A zinc ribbon flanked by helices poses a mixed problem in recognition. Its loops display cysteines, prolines and aromatic rings, while a neighbouring helix bears arginine and lysine, so a partner must meet nonpolar surface and positive charge side by side. The target here is a C4-type zinc ribbon domain-containing protein from a Cloacimonadota bacterium, possibly a single domain of it, and the binder is a nanobody. All structures and effects on binding are computed, not measured.

Target sequence: MDKQLELLIMLHDLDLLLKEINNEKKAGFEVTEHKEELRKAKEKVIKGLEPTFLKRYEKLIDRYPRAVAPVIDGICYGCFVTLPTSFVVRKNKNEEVTICPYCGRFIYWFED

Starting nanobody: QVQLQESGGGLVQAGGSLRLSCAASGTDIEDNVNGWYRQAPGKEREFVATILDDGLTVYADSVKGRFTISRDNAKNTVYLQMNSLKPEDTAVYYCAVNDLDSESGGRPEFYWGQGTQVTVSS

Co-folded model of the target and the binder:
Amino acid sequence: MDKQLELLIMLHDLDLLLKEINNEKKAGFEVTEHKEELRKAKEKVIKGLEPTFLKRYEKLIDRYPRAVAPVIDGICYGCFVTLPTSFVVRKNKNEEVTICPYCGRFIYWFED
Amino acid sequence: QVQLQESGGGLVQAGGSLRLSCAASGTDIEDNVNGWYRQAPGKEREFVATILDDGLTVYADSVKGRFTISRDNAKNTVYLQMNSLKPEDTAVYYCAVNDLDSESGGRPEFYWGQGTQVTVSS
């Protein structure tokens, strides 16, 4: 898997975890020390990202709940549109950062 | 009422170049995902290239390194520069605008142009 794609997936997972912790705090749970460790991990991931990809990611997560989505059976699970055949038949899936040509989310193949 | 008008198609010899234009009205291309698609006789419409709202580009593998999508936001126009053309590139080329701010909650709504013919002779 491409290094930048791995970092985007990790960044997305960390952001989702941080959102879950914030929701649990609103429900009366206290998880402050875990939140800080997740923030530090997020900072490390951000430092490894190309600025163009980070900027795109931030724009997407500001607009949508998900900036990174799996492709399952040729469908982008960010926008739920079937990808063009040229994407579905690729031999080098996950070997480069790939963007859904319809919704602009980052995509990765869950199952080859 | 989004309207798209393609131009710049024609007949060209293999190895030649063409530049397609897509003039848009009724929407600002800067705020949308813009793309080029093509359809050869007897085949399904296929993806060629996309330019995102932040300027990032996506290409079909068959055209990478030969085609370049770009836009001029001031003219509200999307371009496709096609170099090193091959007979396999012969098709009707369609401009598309994908409106991400539609009522479908981030699902794409596509608006299509009428198409422009590109014919590459061997």

Numbering is sequential along each chain, not by an antibody scheme, and every change is to the binder. In the starting model, CDR2 faces the target's Arg56, Lys59 and Ile99, while CDR3 and framework aromatics gather around its Pro101 and Tyr102. Each mutant is made from, and compared with, the best design so far, called the working design.

Modelling D54S+D101N+G106N+P108K suggests much poorer binding. The mutant has no reliable pose, so only the old contacts can be read. In CDR2, Asp54 forms a salt bridge with the target's Arg56, and in CDR3, Pro108 rests on its Cys79, Val81 and Tyr102. Losing the ion pair or placing lysine on that nonpolar patch could each be costly.

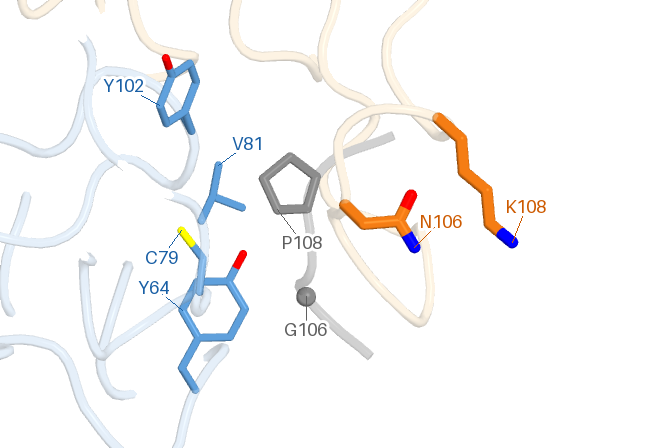
P108K and G106N laid onto the earlier pose near the target's Tyr64, Cys79, Val81 and Tyr102, with old side chains gray, new ones orange and target residues blue. Only one of the repeated predictions is pictured each time, with dashes for its possible hydrogen bonds; some don't hold up in repeat predictions, and the text doesn't count them.

The D53A+V58Y+N98L+P108W mutant looks like a long step backward in predicted binding, again without a dependable pose. Alanine cannot replace Asp53's salt bridges to the target's Arg56 and Lys59, nor leucine the hydrogen bond from Asn98 to the backbone of its Tyr102.

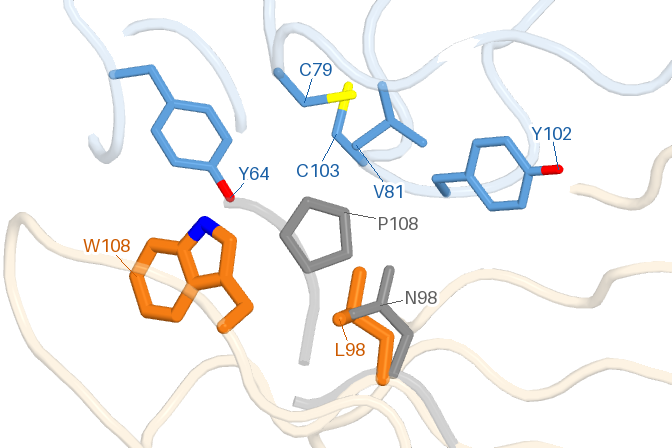
P108W and N98L laid onto the earlier pose near the target's Cys79, Val81 and Tyr102.

Bearing T50R+L52S+L56I+L100E, the binder is expected to bind far less strongly, and its placement is uncertain. Thr50 of CDR2 normally hydrogen bonds to the backbone of the target's Pro101, where arginine is probably too long. Ser52 would also forfeit leucine's packing on the target's Arg56, Ile99 and Gly104.

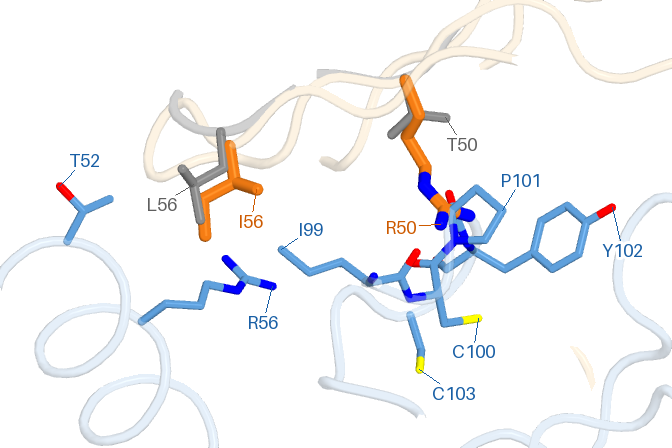
T50R and L56I laid onto the earlier pose near the target's Thr52, Arg56 and Pro101.

Applied to the working design, V58L+L100G+G106N+F110L favors predicted binding. Leu58 keeps the target's Ile99 but leaves Phe87, Leu110 takes over phenylalanine's contact with its Tyr102, and Asn106 makes no lasting contact. Gly100 gives up leucine's packing on the target's Arg63 and Cys103, and CDR1 now engages both: the backbone of Asp31 hydrogen bonds to the arginine, and Val33 meets Cys103 and Tyr102. Removing a side chain may have made room for that loop. This becomes the working design.

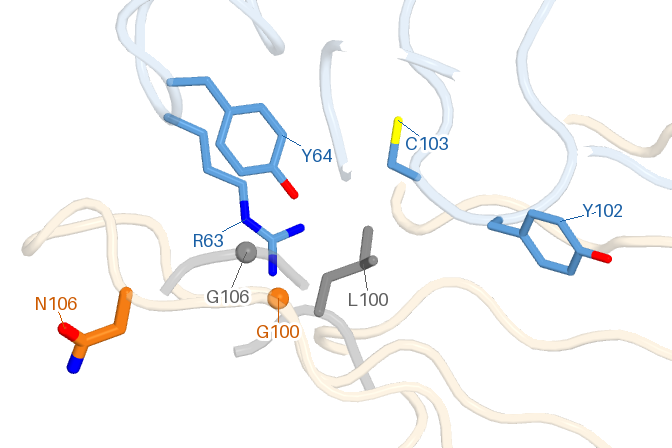
L100G and G106N beside the target's Arg63, Tyr64, Tyr102 and Cys103.

The binder next receives D31M+T50L+D53M+L110M, and the computed outcome is a steep decline. Met53 lies against the target's Arg63 and Tyr64 but cannot reproduce aspartate's salt bridges, now to Arg56 and Arg63. The hydrogen bonds from binder positions 31 and 50 vanish, and the pose shifts, pulling framework Phe47 off the target's Pro84 and Phe87. Nonpolar contact seems a poor substitute for these polar links.

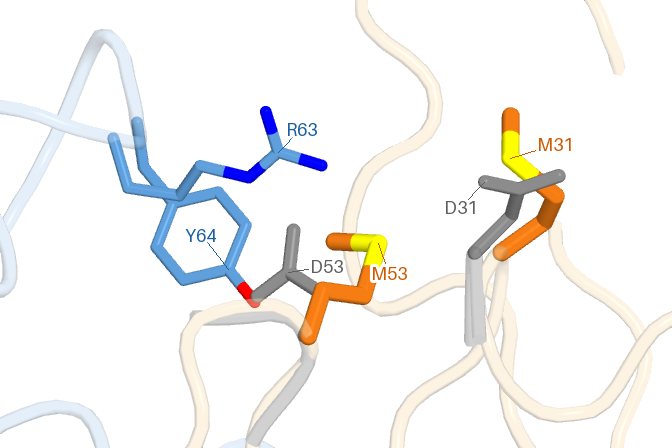
D53M and D31M near the target's Arg63 and Tyr64, with the old binder laid onto the new pose.

Modelling V33I+D53Q+L58W+S102D points to much weaker binding. Neutral Gln53 only grazes the target's Arg63, Ile33 keeps its Cys103 but loses Tyr102, and Trp58 moves from its Ile99 to Thr98. Asp102 hardly reaches the target, so the acid added in CDR3 apparently does not replace the one removed from CDR2.

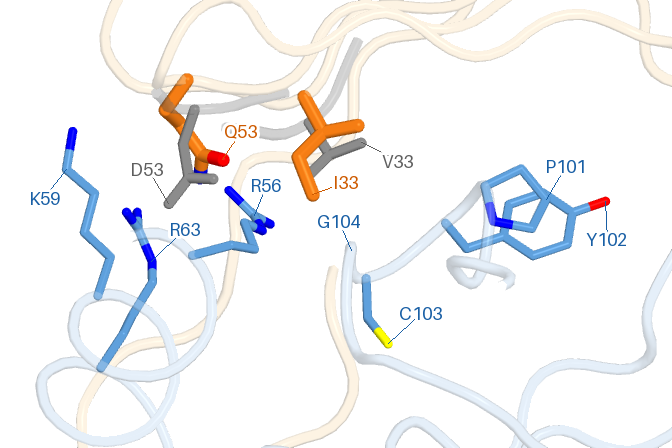
V33I and D53Q beside the target's Arg56, Lys59, Arg63, Tyr102 and Cys103.

With D53N+L56Y+N98Q+S102T, the prediction is a major setback. Asn53 has nearly the shape of aspartate yet loses the salt bridges, which suggests that the charge matters. Gln98 touches the target's Tyr102 and Cys103 without the backbone hydrogen bond, and new packing of Tyr56 on the target's Arg56 and Ile99 does not rescue the mutant.

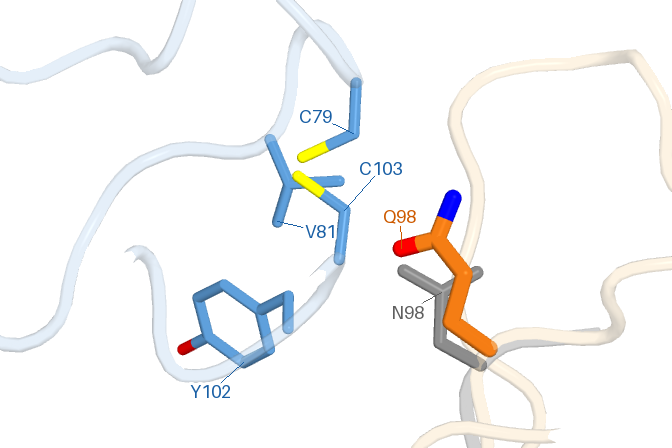
N98Q beside the target's Cys79, Val81, Tyr102 and Cys103.

Carrying L52R+D53G+L56I+D101H, the binder is predicted to hold the target far less tightly, and no trustworthy pose emerges. Leu52 normally lies against the target's Arg56 and Ile99. An arginine there, with the adjacent acid gone, would probably be repelled by the basic helix.

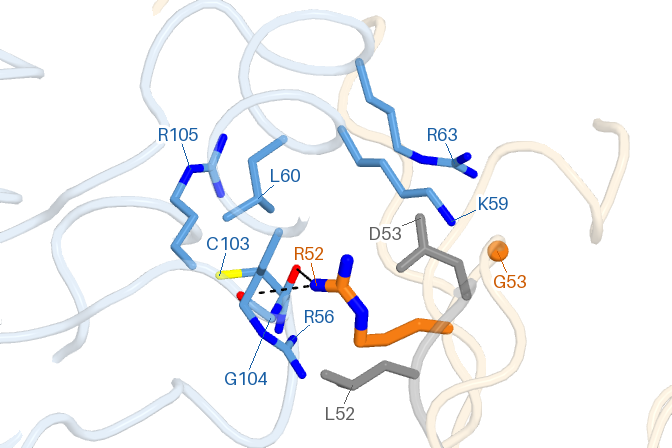
L52R and D53G near the target's Arg56, Lys59 and Arg63.

In the working design, D54N+N98S+P108G+L110I strongly disfavors modelled binding. Ser98 preserves the hydrogen bond to the target's Tyr102, and Ile110 still packs on that residue. Asn54, however, touches the target's Arg56 without a salt bridge, and Gly108 only brushes its Cys79. Lost charge and a looser CDR3 are both plausible causes.

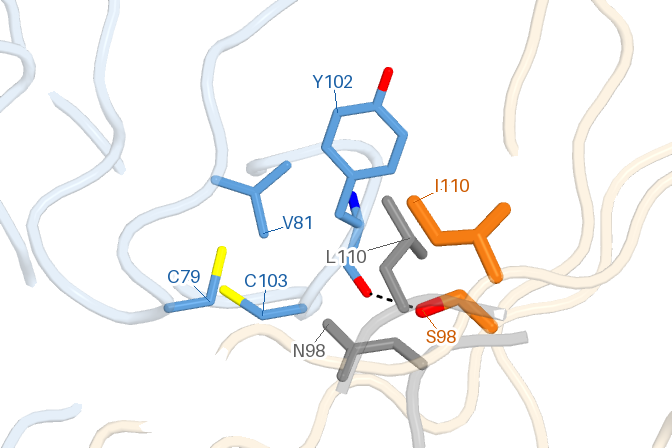
N98S and L110I beside the target's Cys79, Val81, Tyr102 and Cys103.

The changes V33M+T50L+L58W+N98W are made, and predicted binding falls sharply. Leu50 and Trp98 both touch the target's Pro101, but the hydrogen bonds of threonine and asparagine are gone. The pose shifts, and the binder's Asp31 and Asp53 lose their links to the target's Arg63. The added bulk may displace the binder.

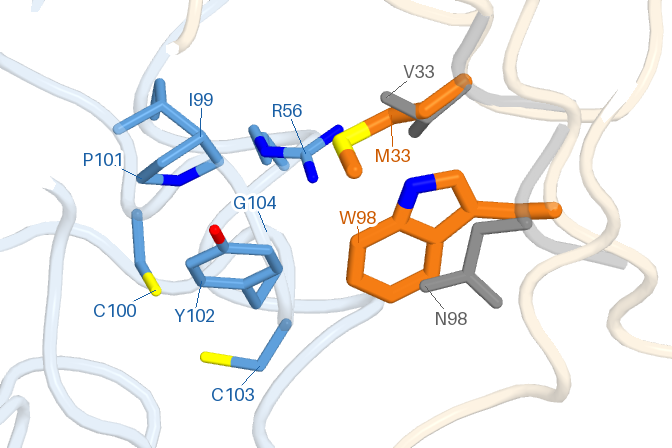
V33M and N98W near the target's Pro101, Tyr102 and Cys103, with the old binder laid onto the new pose.

Calculation on V33W+L56D+G100W+L110M indicates much poorer binding. Trp33 spreads across the target's Ile99, Pro101, Cys103 and Gly104, and Trp100 across its Lys59, Arg63 and Tyr64. Yet the pose moves, the binder's Asp31 and Thr50 lose their hydrogen bonds, and its Tyr37 leaves the target's Tyr102. Large side chains can apparently gain local contact at the expense of overall fit.

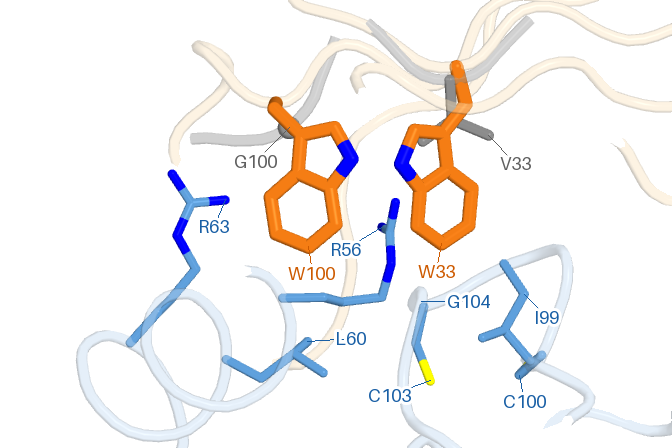
V33W and G100W near the target's Arg63, Ile99 and Cys103, with the old binder laid onto the new pose.

The D31Y+D54W+G100E+P108Y mutant looks far weaker in the model, with no credible pose. Trp54 cannot pair with the target's Arg56 as aspartate does, and Tyr108 replaces the compact proline on its Cys79. Which change does the harm is unresolved.

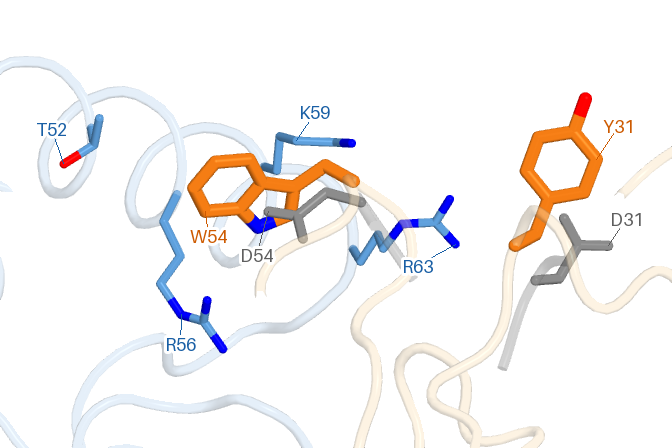
D54W and D31Y near the target's Thr52, Arg56, Lys59 and Arg63.

Bearing D31A+L52R+D53R+S102A, the binder is expected to bind much less strongly and finds no settled position. The new arginines replace a packing leucine and a salt-bridging aspartate opposite the target's Arg56, Lys59 and Arg63, making repulsion a likely explanation.

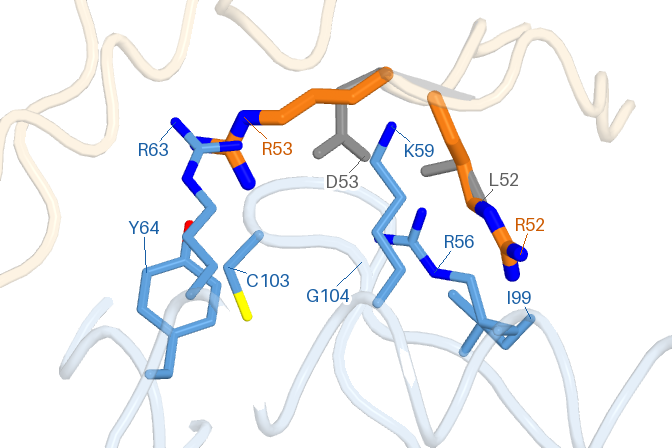
L52R and D53R laid onto the earlier pose near the target's Arg56, Lys59 and Arg63.

Applied to the working design, L52F+N98Y+D101E+N106S favors computed binding. Phe52 retains leucine's contacts with the target's Arg56 and Ile99 and extends to Cys100, Pro101 and Gly104. Tyr98 gives up the backbone hydrogen bond but packs on the target's Tyr64, Cys79, Tyr102 and Cys103. Glu101, longer than aspartate, reaches a salt bridge with the target's Arg63, while Ser106 stays clear. These rings seem to suit the available surface, although the binder's Asp53 loses its bridge to the target's Arg56 and no change can be credited alone. The set is carried forward.

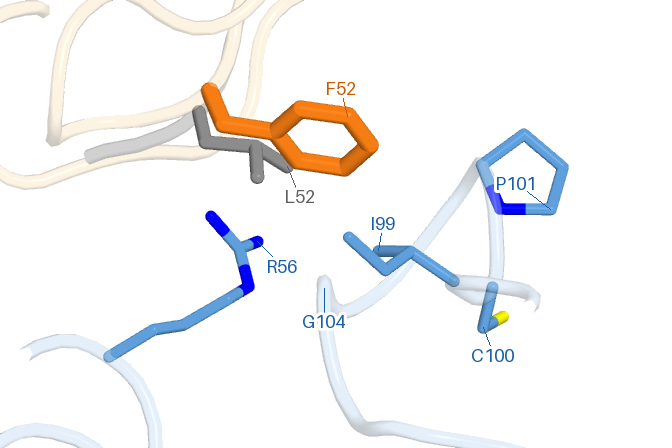
L52F beside the target's Arg56, Ile99, Cys100, Pro101 and Gly104.

The binder then takes L56S+S102Y+E103R+E109K, and the predicted outcome is an improvement. Where Leu56 only skims the target, Ser56 hydrogen bonds to its Arg56. The binder's Asn32 gains a hydrogen bond to the target's Arg63 as Asp53 loses its salt bridge there. The new Tyr102 lightly touches the target's Arg63, Tyr64 and Pro65. Arg103 and Lys109 have no steady partners, so contacts do not explain any part they play. This becomes the working design.

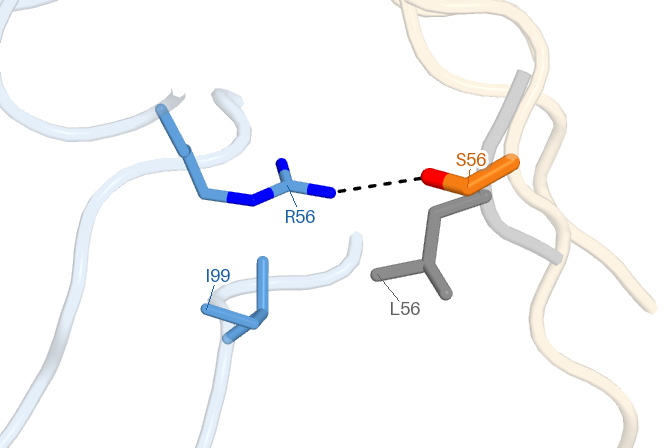
L56S beside the target's Arg56 and Ile99.

Modelling V33I+F52L+G100L+Y102S suggests poorer binding. Leu52 loses the ring's reach to the target's Pro101 and Gly104, and Ile33 again misses its Tyr102. Leu100 packs on the target's Arg63 and Tyr64, but the hydrogen bonds from the binder's Ser56 to Arg56 and from its Tyr98 to Arg105 disappear. The result fits a preference for phenylalanine at 52 without isolating it.

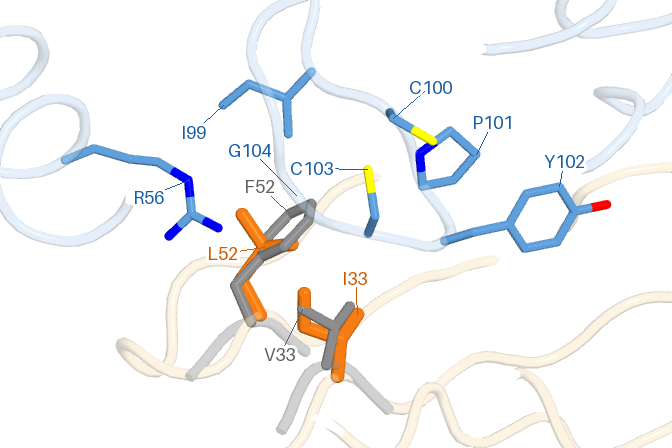
F52L and V33I beside the target's Arg56, Ile99, Pro101, Tyr102 and Gly104.

The best design is therefore the one completed by L56S+S102Y+E103R+E109K. It has a confidently modelled interface and is predicted to bind far better than the start.

Final nanobody: QVQLQESGGGLVQAGGSLRLSCAASGTDIEDNVNGWYRQAPGKEREFVATIFDDGSTLYADSVKGRFTISRDNAKNTVYLQMNSLKPEDTAVYYCAVYDGEYRSGSRPKLYWGQGTQVTVSS

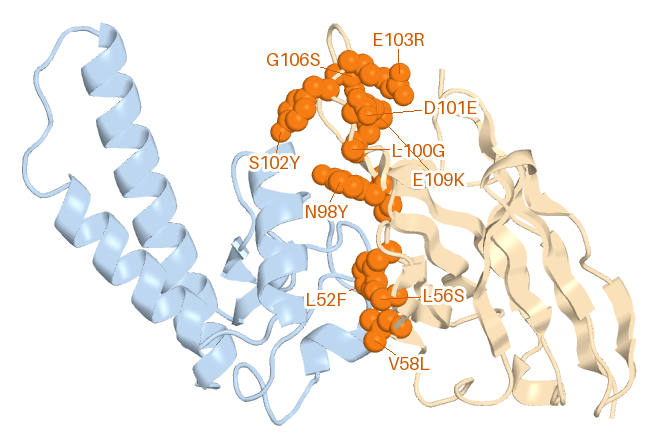
The final complex, with the target pale blue, the binder pale orange and side chains that differ from the start as orange spheres.

The predictions favor a binder that surrounds the target's Tyr102 with nonpolar side chains, here Val33, Tyr37, Tyr98, Leu110 and Trp112. Phenylalanine at 52 covers the target's Ile99 and Pro101, Phe47 and Leu58 meet its Phe87, and Thr50 supplies a hydrogen bond to its backbone. Opposite the basic helix, they favor acids and small polar groups: Asp53 for the target's Lys59, Asp54 and Ser56 for its Arg56, and Asn32 and the backbone of Asp31 for its Arg63. Glycine at 100 and proline at 108 are worth keeping.

The changes to avoid are removing either CDR2 aspartate, placing arginine at 50, 52 or 53, enlarging Val33, replacing Thr50 with leucine, and putting tryptophan at 58, 98 or 100. Because changes were always made in groups, each preference is an inference from the predictions.